# Antibody variants against a Sphingomonas RNA-binding S4 domain-containing protein

The target, an RNA-binding S4 domain-containing protein from Sphingomonas: MSETIRIDKFLWFIRLARTRGLAQDIVAAGRMRVTGRIVERAHTAVRVGDVLTFPMHGRVRVIRVEMIPTRRGPAVEARACYTDLSPAPVPEGDHRDADLNGQA

The starting antibody Fv, numbered sequentially along each chain: VH: QVQLQESGPGLVKPSETLSLTCTVSGFSVSSYLLHWVRQAPGKGLEWLGVIEINGKTKYNTPFTSRLTISVDTSKNQFSLKLSSVTAADTAVYYCARFDPGALDHWGQGTLVTVSS VL: EIVLTQSPDFQSVTPKEKVTITCRASQTVRYSLHWYQQKPDQSPKLLIKHISQLQSGIPSRFSGSGSGTDFTLTINSLEAEDAATYYCQQDENGRYTFGQGTKLEIK

Predicted starting complex, target first:
């Protein structure tokens, strides 16, 4: 049986949401995916290996869960819990512009 | 500046416990996922396990009954104990750091020989 | 457990030629497929993470590609210093496995 955590708590613990209320709002907006499936509830289970896709600050974030945190710790500890998979922005005009989920 | 260094006895008798320590510098053991990997002479890499920031461990299935990985934050070290060793446990043992994405820094490795 | 099978196990190659090493996974690996180089008597060195992301300081002649269960490491113009053993590695669900390795030697 794989260890899991509620998605709202996860987003808060890894410092992608400043408060648990904001984490709940992100999930409630209905634009978050966990491994491709749209998430409907803040208590949705997240496990290592899941890929989360969600909008934040006008950009789409794509992250892979690397470990399940047990607390909201310092930033370096939080960054160890996920890998940012968002593609880098591509230069305009060389080929076609990338329409990516990244942070551009 | 990021460095990992394995240390411990190079010779261990069959049925005894292999014990190794990884001393790190340039980062805190409490901030990264930390791994042990081994390589038998002439063979490929074999993952042994990981200790997570919260102290939880995950072990490769063949080793779950014999392997213990632990951390000592006061010494900035993490350790491996492998009990009931046989000649099949003769290998170079590496400690490695996971920086999200992959195992980006490895120790130089230490050979442990299991022999009477 | 996701088993990684590399091909070939061994290859004797001529400098300047293109080399292709394959890694086949027993189950889908979506992102966490990585490549390491190990020269004799040295520790493994990360070359490529997440299928195709070349690490800083690694020559551009190295590239990675693939998806699903089939992945490839390519060396586009082999240099003598590239003689080494190459490993793929996956951690799709937080558990790690390595391929058995591919040894490259210079003819």
């Amino acid at each position: 049986m794989s260890e899991t955590i509620r998605i709202d708590k996860f987003l808060w613990f890894i410092r992608l949401a400043r408060t648990r209320g904001l984490a709940q709002d992100i999930v409630a907006a209905g634009r978050m995916r966990v491994t491709g499936r749209i998430v409907e509830r803040a208590h949705t289970a997240v496990r290592v290996g899941d890929v989360l896709t969600f909008p934040m600050h006008g950009r789409v974030r794509v992250i892979r869960v690397e470990m399940i945190p047990t607390r909201r710790g310092p930033a370096v500890e939080a960054r160890a819990c996920y890998t940012d998979l968002s593609p880098a922005p591509v230069p305009e005009g060389d080929h076609r512009d990338a329409d990516l989920n990244g942070q551009a | 500046q990021v460095q990992l260094q394995e240390s411990g006895p190079g010779l261990v008798k069959p049925s005894e416990t292999l014990s190794l320590t990884c001393t790190v510098s340039g980062f805190s053991v409490s901030s990264y996922l930390l791994h042990w990997v081994r390589q038998a002479p002439g063979k490929g890499l074999e993952w042994l396990g990981v200790i997570e920031i919260n102290g939880k461990t995950k072990y490769n299935t063949p080793f779950t009954s014999r392997l213990t990985i632990s951390v000592d934050t006061s010494k900035n070290q993490f350790s491996l104990k492998l009990s009931s060793v046989t000649a099949a446990d003769t290998a170079v043992y590496y400690c490695a750091r996971f920086d999200p994405g992959a195992l980006d820094h490895w120790g130089q490795g230490t050979l442990v020989t299991v022999s009477s | 457990e996701i088993v990684l099978t590399q091909s070939p196990d061994f290859q004797s190659v001529t400098p300047k030629e293109k080399v292709t090493i394959t890694c086949r996974a027993s189950q889908t690996v979506r992102y966490s497929l990585h490549w390491y180089q190990q020269k004799p008597d040295q520790s493994p060195k990360l070359l490529i993470k997440h299928i195709s992301q070349l690490q800083s300081g690694i020559p551009s002649r190295f590239s990675g590609s693939g998806s699903g269960t089939d992945f490839t490491l390519t060396i586009n113009s082999l240099e003598a210093e590239d003689a080494a053993t190459y490993y793929c590695q996956q951690d799709e669900n937080g558990r790690y496995t390595f391929g058995q390795g591919t040894k490259l030697e210079i003819k």

All structures and outcomes here are computed predictions, with nothing measured in a lab.

## Heavy tyrosine 32 to alanine, heavy lysine 56 to threonine

What happens when both side chains shrink? The modelled interaction gets much weaker. Heavy Lys56 forms a salt bridge with target Glu3, while heavy Tyr32 has no consistent partner. The variant cannot be placed reliably. Losing the charge pair is a plausible cause, but either swap could contribute.

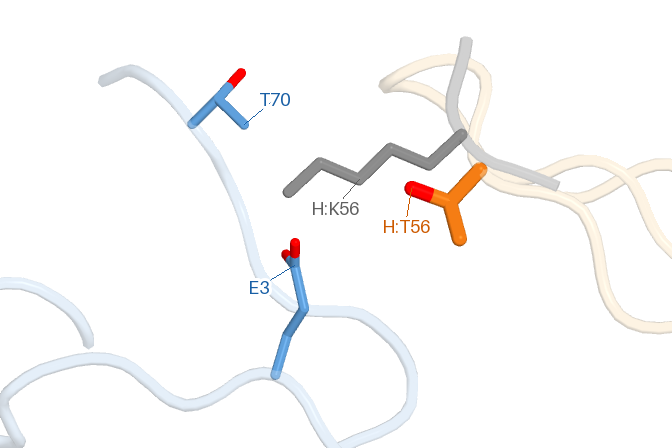
Heavy lysine 56 (gray) to threonine (orange), with target Glu3 and Thr70 in blue. Dashes in these pictures mark polar contacts in a single prediction; the text counts only contacts that most of the models share.

## Light tyrosine 31 to histidine

Can one ring stand in for another? This variant is a poorer predicted binder than the incumbent, the best design so far. Light Tyr31 rests against target Val51 and Leu85. Histidine's placement is uncertain, but its smaller, more polar ring probably suits that hydrophobic patch less well.

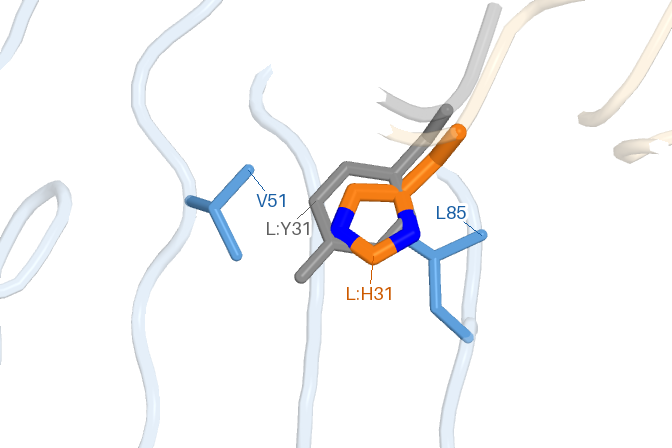
Light tyrosine 31 to histidine, beside target Val51 and Leu85.

## Heavy leucine 33 to tryptophan, light glutamate 92 to arginine

How do added bulk and a reversed charge fare? Together they are predicted to be very harmful. Heavy Leu33 lies against target Met67 and Ala80, and the backbone of light Glu92 hydrogen-bonds to target Arg64. No dependable arrangement emerges afterward. Tryptophan may crowd its site, arginine may repel Arg64, or both.

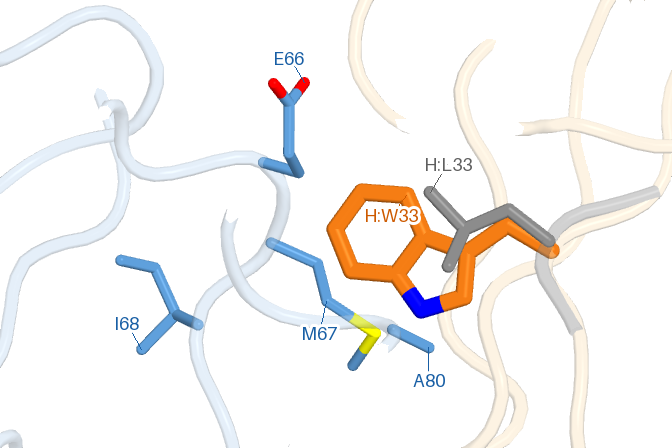
Heavy leucine 33 to tryptophan, overlaid on the earlier pose, with target Glu66, Met67, Ile68 and Ala80.

## Light serine 32 to threonine

Does one extra methyl group matter? Yes, the modelled interaction weakens. Light Ser32 hydrogen-bonds to target Arg64, on a strand. Threonine keeps a hydroxyl, but its branch may hinder that bond, though the variant's geometry is too uncertain to confirm this.

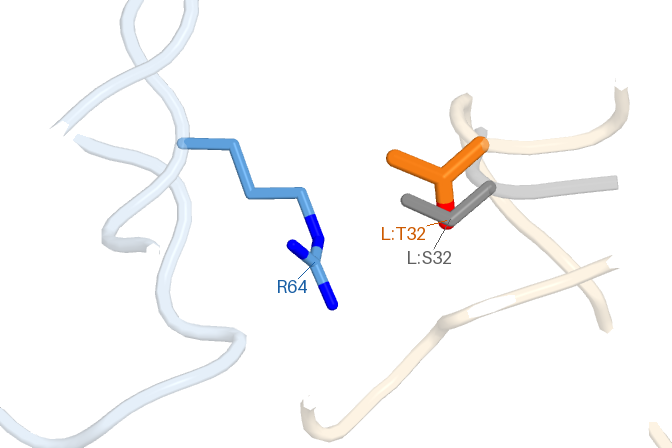
Light serine 32 to threonine, next to target Arg64.

## Light glutamate 92 to asparagine

What does a shorter, neutral side chain do here? It is predicted to be harmful. Light Glu92 bonds to target Arg64 through its backbone, which asparagine also has, so that contact does not explain the result. The variant has no clear placement; losing negative charge near the arginine may matter.

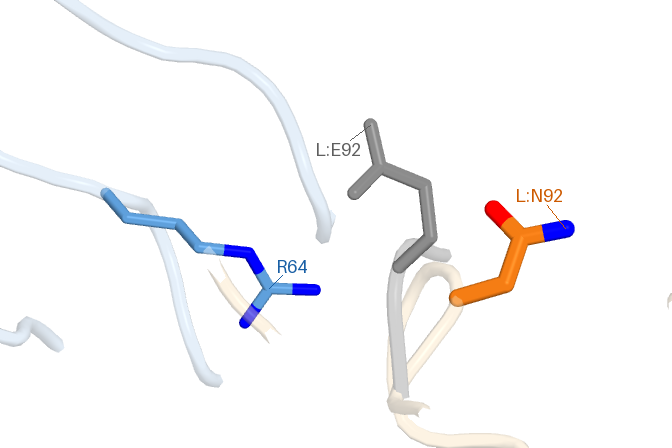
Light glutamate 92 to asparagine, superimposed on the earlier pose near target Arg64.

## Heavy asparagine 54 to threonine

How does a different small polar residue perform? The swap is predicted to be harmless but brings no gain, so the incumbent stays. Heavy Asn54 sits against target Thr70, whereas threonine only grazes target Met67. Heavy Lys56 also loses its close packing with target Glu3, apparently at little cost.

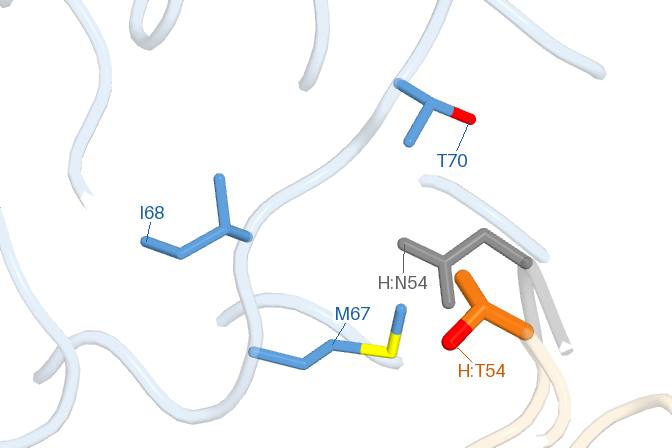
Heavy asparagine 54 to threonine, with target Met67, Ile68 and Thr70.

## Light serine 32 to tryptophan

What if this position carries a large ring? The result is a far poorer predicted binder, with no trustworthy position on the target. Tryptophan removes the hydroxyl that bonds to target Arg64 and probably needs more room than the site offers.

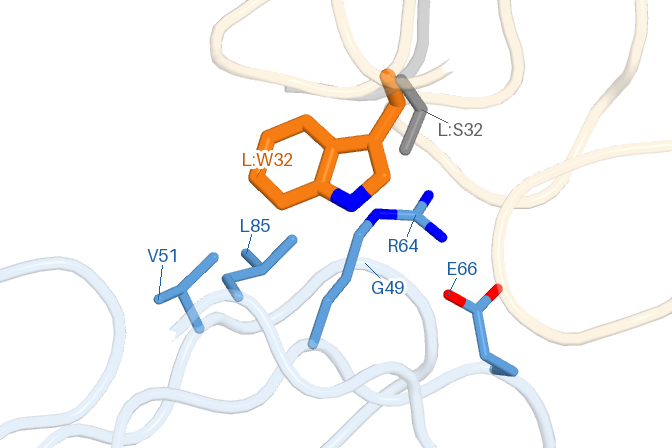
Light serine 32 to tryptophan, overlaid on the earlier pose among target Gly49, Val51, Arg64, Glu66 and Leu85.

## Heavy lysine 56 to histidine

Can histidine take over from lysine? Predicted binding weakens. Heavy Lys56 both lies against target Glu3 and pairs with its charge. Histidine is shorter and mostly neutral, so it likely cannot keep the salt bridge, although the new complex is poorly defined.

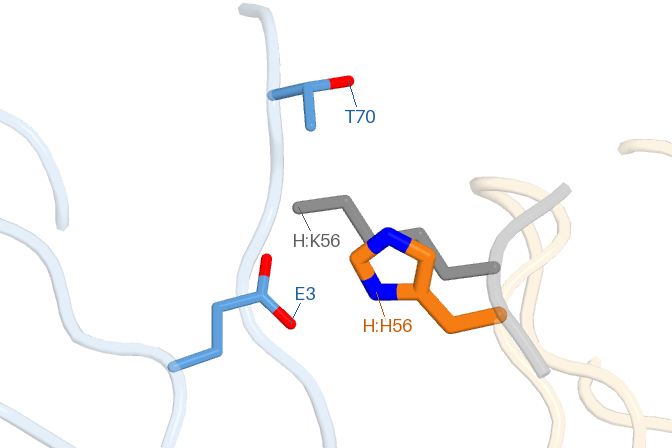
Heavy lysine 56 to histidine, near target Glu3 and Thr70.

## Heavy glutamate 52 to methionine

What follows when an acid becomes hydrophobic? The modelled interaction gets far weaker. Heavy Glu52 touches target Met67 and sits near the like charge of target Glu3, so methionine looks attractive on paper. Those contacts do not explain the loss, and the variant yields no reliable structure to inspect.

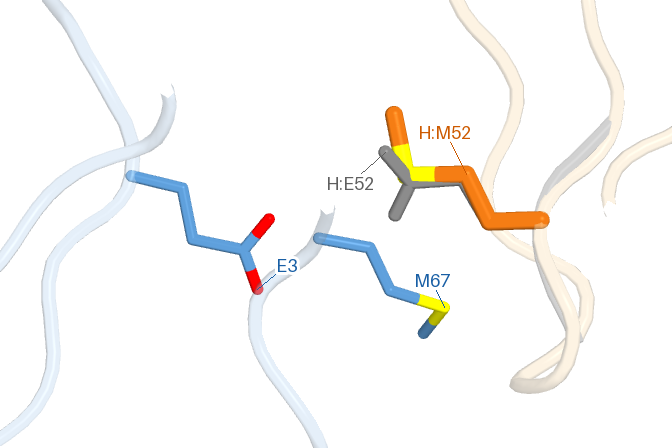
Heavy glutamate 52 to methionine, laid over the earlier pose with target Glu3 and Met67.

## Heavy phenylalanine 98 to glutamine

How does an amide compare with an aromatic ring? It makes a poorer predicted binder. Heavy Phe98 leans on target Glu66, while glutamine's contacts are unresolved. It may give up the ring's packing surface without supplying enough attraction in return.

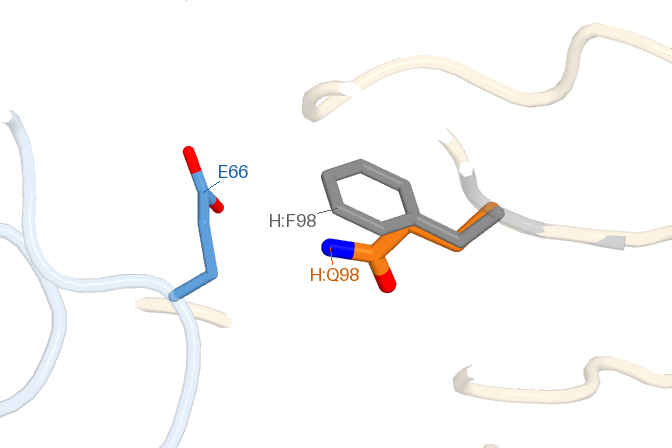
Heavy phenylalanine 98 to glutamine, superimposed on the earlier pose beside target Glu66.

## Heavy tyrosine 32 to isoleucine, heavy isoleucine 53 to leucine

What do these two aliphatic replacements do? The pair is predicted to be very harmful. Heavy Ile53 nestles against target Met67 and Glu77, while heavy Tyr32 lacks a lasting contact. The variant's placement is unclear. Leucine's different branching may fit badly, or the tyrosine may support its own loop.

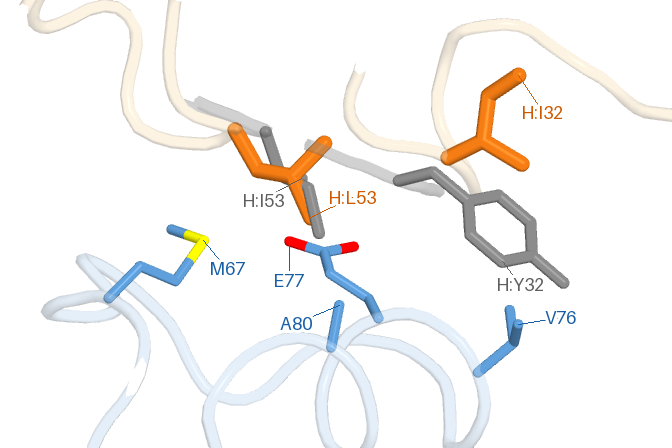
Heavy isoleucine 53 to leucine and tyrosine 32 to isoleucine, overlaid on the earlier pose with target Met67, Val76, Glu77 and Ala80.

## Heavy proline 100 to tyrosine, light serine 32 to glycine

What if one residue grows while another shrinks? The modelled interaction gets stronger, and this variant becomes the incumbent.

Heavy Pro100 rests on target Ala80 and Thr83, whereas tyrosine only brushes Thr83. Light Gly32 trades serine's hydrogen bond to target Arg64 for a faint contact, and heavy Ser31 loses its packing with target Val76. These thinner contacts do not explain the gain, and neither swap can take the credit alone.

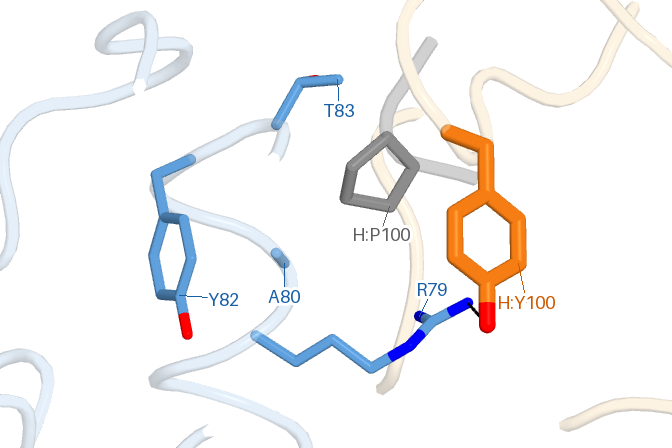
Heavy proline 100 to tyrosine, with target Arg79, Ala80, Tyr82 and Thr83.

## Heavy aspartate 99 to glutamate, light glycine 94 to leucine

How does enlarging a residue in each chain turn out? Predicted binding falls sharply. In the incumbent, heavy Asp99 has no regular target partner and light Gly94 just skims target Val48. The variant finds no convincing fit. Leucine may crowd the interface or distort a loop that needs glycine, but the longer acid could also be responsible.

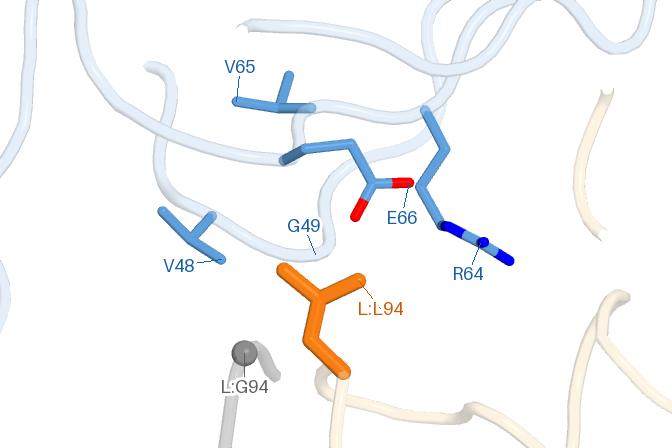
Light glycine 94 to leucine, among target Val48, Gly49, Arg64, Val65 and Glu66.

## Heavy isoleucine 53 to valine, heavy phenylalanine 98 to lysine

What comes of trimming one side chain and charging another? The modelled interaction is about unchanged, and neither swap is kept.

Heavy Val53 retains isoleucine's contacts with target Met67 and Glu77 but loses Ala80. Heavy Lys98 replaces ring packing on target Glu66 with a salt bridge, while approaching the positive target Arg64. Heavy Ser31 and Tyr32 gain contact with target Val76, as does heavy Asn54 with target Thr70. Gains and costs may cancel.

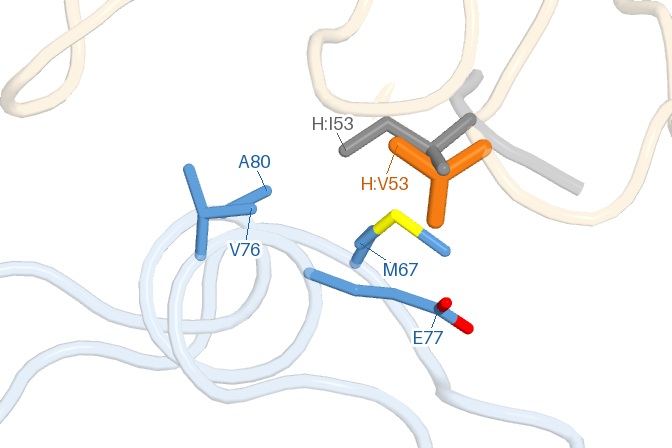
Heavy isoleucine 53 to valine, with target Met67, Val76, Glu77 and Ala80.

## Heavy lysine 58 to arginine

Does the kind of positive side chain matter? Arginine gives a better predicted binder and is carried forward. Heavy Lys58 hardly reaches target Val48, whereas Arg58 hydrogen-bonds to the backbone of target Glu66.

The antibody also shifts: heavy Leu33 meets target Glu66, heavy Asn54 meets target Met67, and light Asp91 no longer sits close to the like charge of Glu66. Arginine's broad group of hydrogen-bond donors plausibly anchors this arrangement.

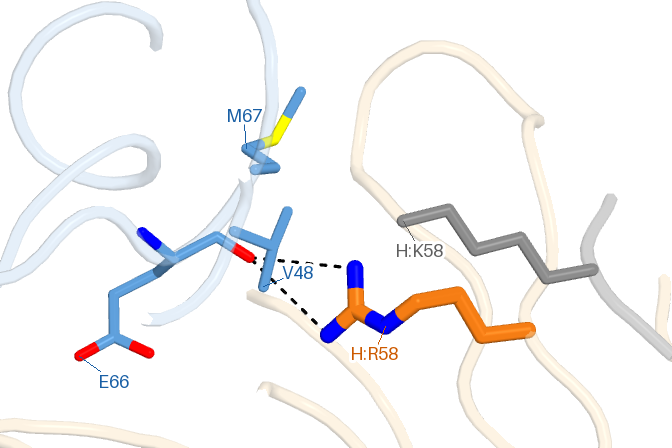
Heavy lysine 58 to arginine, near target Val48, Glu66 and Met67.

## Light glycine 32 to serine

What does the starting residue do in this new setting? It is predicted to be helpful and joins the incumbent. Light Gly32 by now has no stable contact, while serine restores the hydrogen bond to target Arg64. Heavy Asp99 also gains a salt bridge with target Arg79. These attractions seem to outweigh light Asp91 again lying near target Glu66.

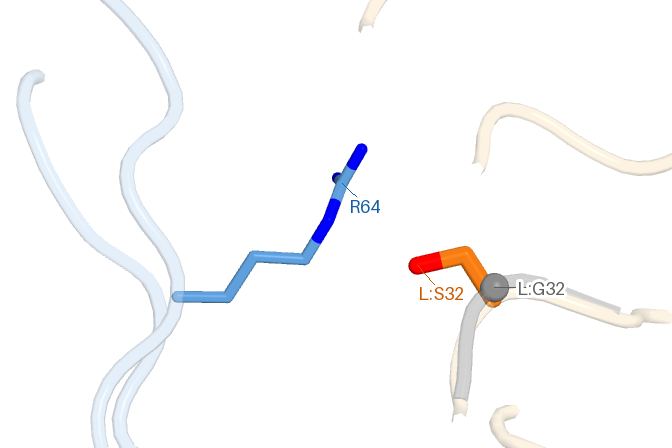
Light glycine 32 to serine, beside target Arg64.

## Heavy arginine 58 to glutamine, light tyrosine 31 to asparagine

How do two amides serve at these positions? The modelled interaction becomes much weaker. In the incumbent, heavy Arg58 bonds to the backbone of target Glu66 and light Tyr31 covers target Val51 and Leu85. The shorter replacements may lose both interactions, but the variant's placement is doubtful and their effects cannot be separated.

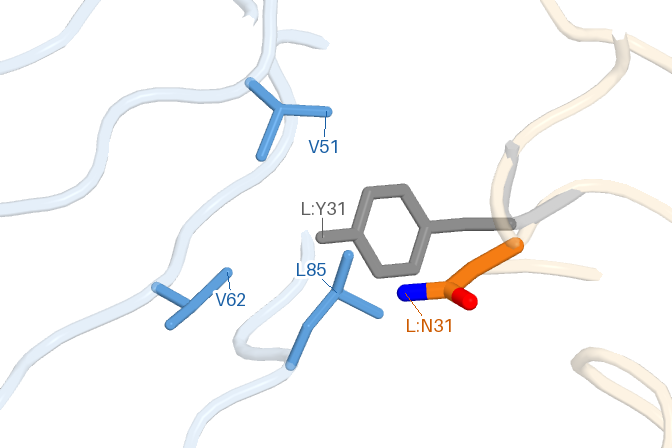
Light tyrosine 31 to asparagine, laid over the earlier pose with target Val51, Val62 and Leu85.

## Heavy tyrosine 32 to phenylalanine, light arginine 30 to asparagine

What happens when a hydroxyl and a charge are removed? The variant is a poorer predicted binder, so the incumbent stands. Heavy Tyr32 has a glancing contact with target Arg79, and light Arg30 lies against target Thr35. Neither replacement holds a consistent contact, and either loss could account for the decline.

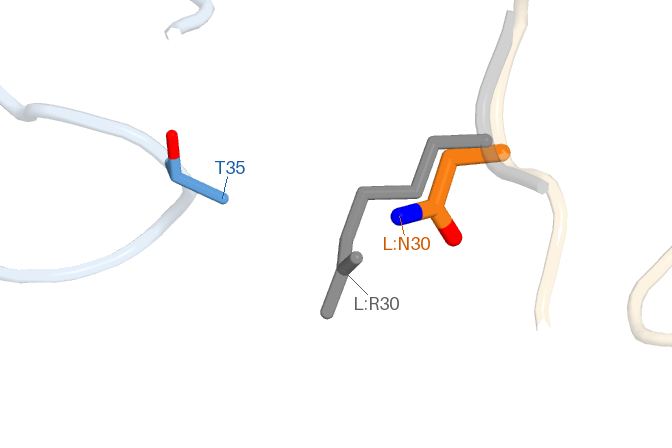
Light arginine 30 to asparagine, near target Thr35.

## Heavy lysine 58 to arginine and proline 100 to tyrosine together

The best design overall: VH: QVQLQESGPGLVKPSETLSLTCTVSGFSVSSYLLHWVRQAPGKGLEWLGVIEINGKTRYNTPFTSRLTISVDTSKNQFSLKLSSVTAADTAVYYCARFDYGALDHWGQGTLVTVSS VL: EIVLTQSPDFQSVTPKEKVTITCRASQTVRYSLHWYQQKPDQSPKLLIKHISQLQSGIPSRFSGSGSGTDFTLTINSLEAEDAATYYCQQDENGRYTFGQGTKLEIK

It differs from the start only by heavy Arg58 and Tyr100, since light position 32 returns to serine. It is a far better predicted binder than the start, with moderate confidence in its modelled interface. In this complex, heavy Tyr100 hydrogen-bonds to target Arg79, on a helix.

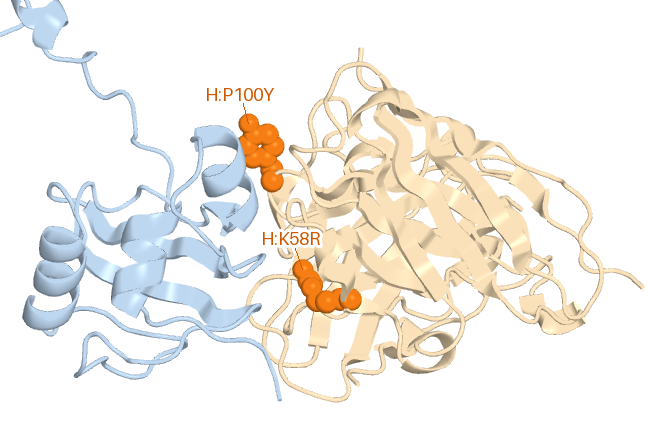
The whole final complex, with the target pale blue, the antibody pale orange and the side chains that differ from the start as orange spheres.

## What this target wants from a binder

Along the target's strands, the predictions favor polar partners around Arg64: a small hydroxyl at light Ser32, a salt bridge from light Asp91, and backbone hydrogen bonds from light Asp91 and Glu92. The hydrophobic target Val51 and Leu85 suit the large ring of light Tyr31, with light His50 also covering Leu85.

Around target Met67 and Ala80, they favor the medium aliphatic side chains of heavy Leu33 and Ile53. Long positive residues serve the target's loops, with heavy Lys56 pairing with Glu3 and heavy Arg58 reaching the Glu66 backbone. Heavy Phe98 adds a ring against that glutamate, while target Arg79 takes an acid and a hydrogen-bond partner from heavy Asp99 and Tyr100.

The predictions argue against branching or bulk at light 32, histidine at light 31 or heavy 56, asparagine at light 92, glutamine at heavy 98 and, for unexplained reasons, methionine at heavy 52. They tolerate threonine at heavy 54, and valine at heavy 53 combined with lysine at heavy 98, without favoring either change.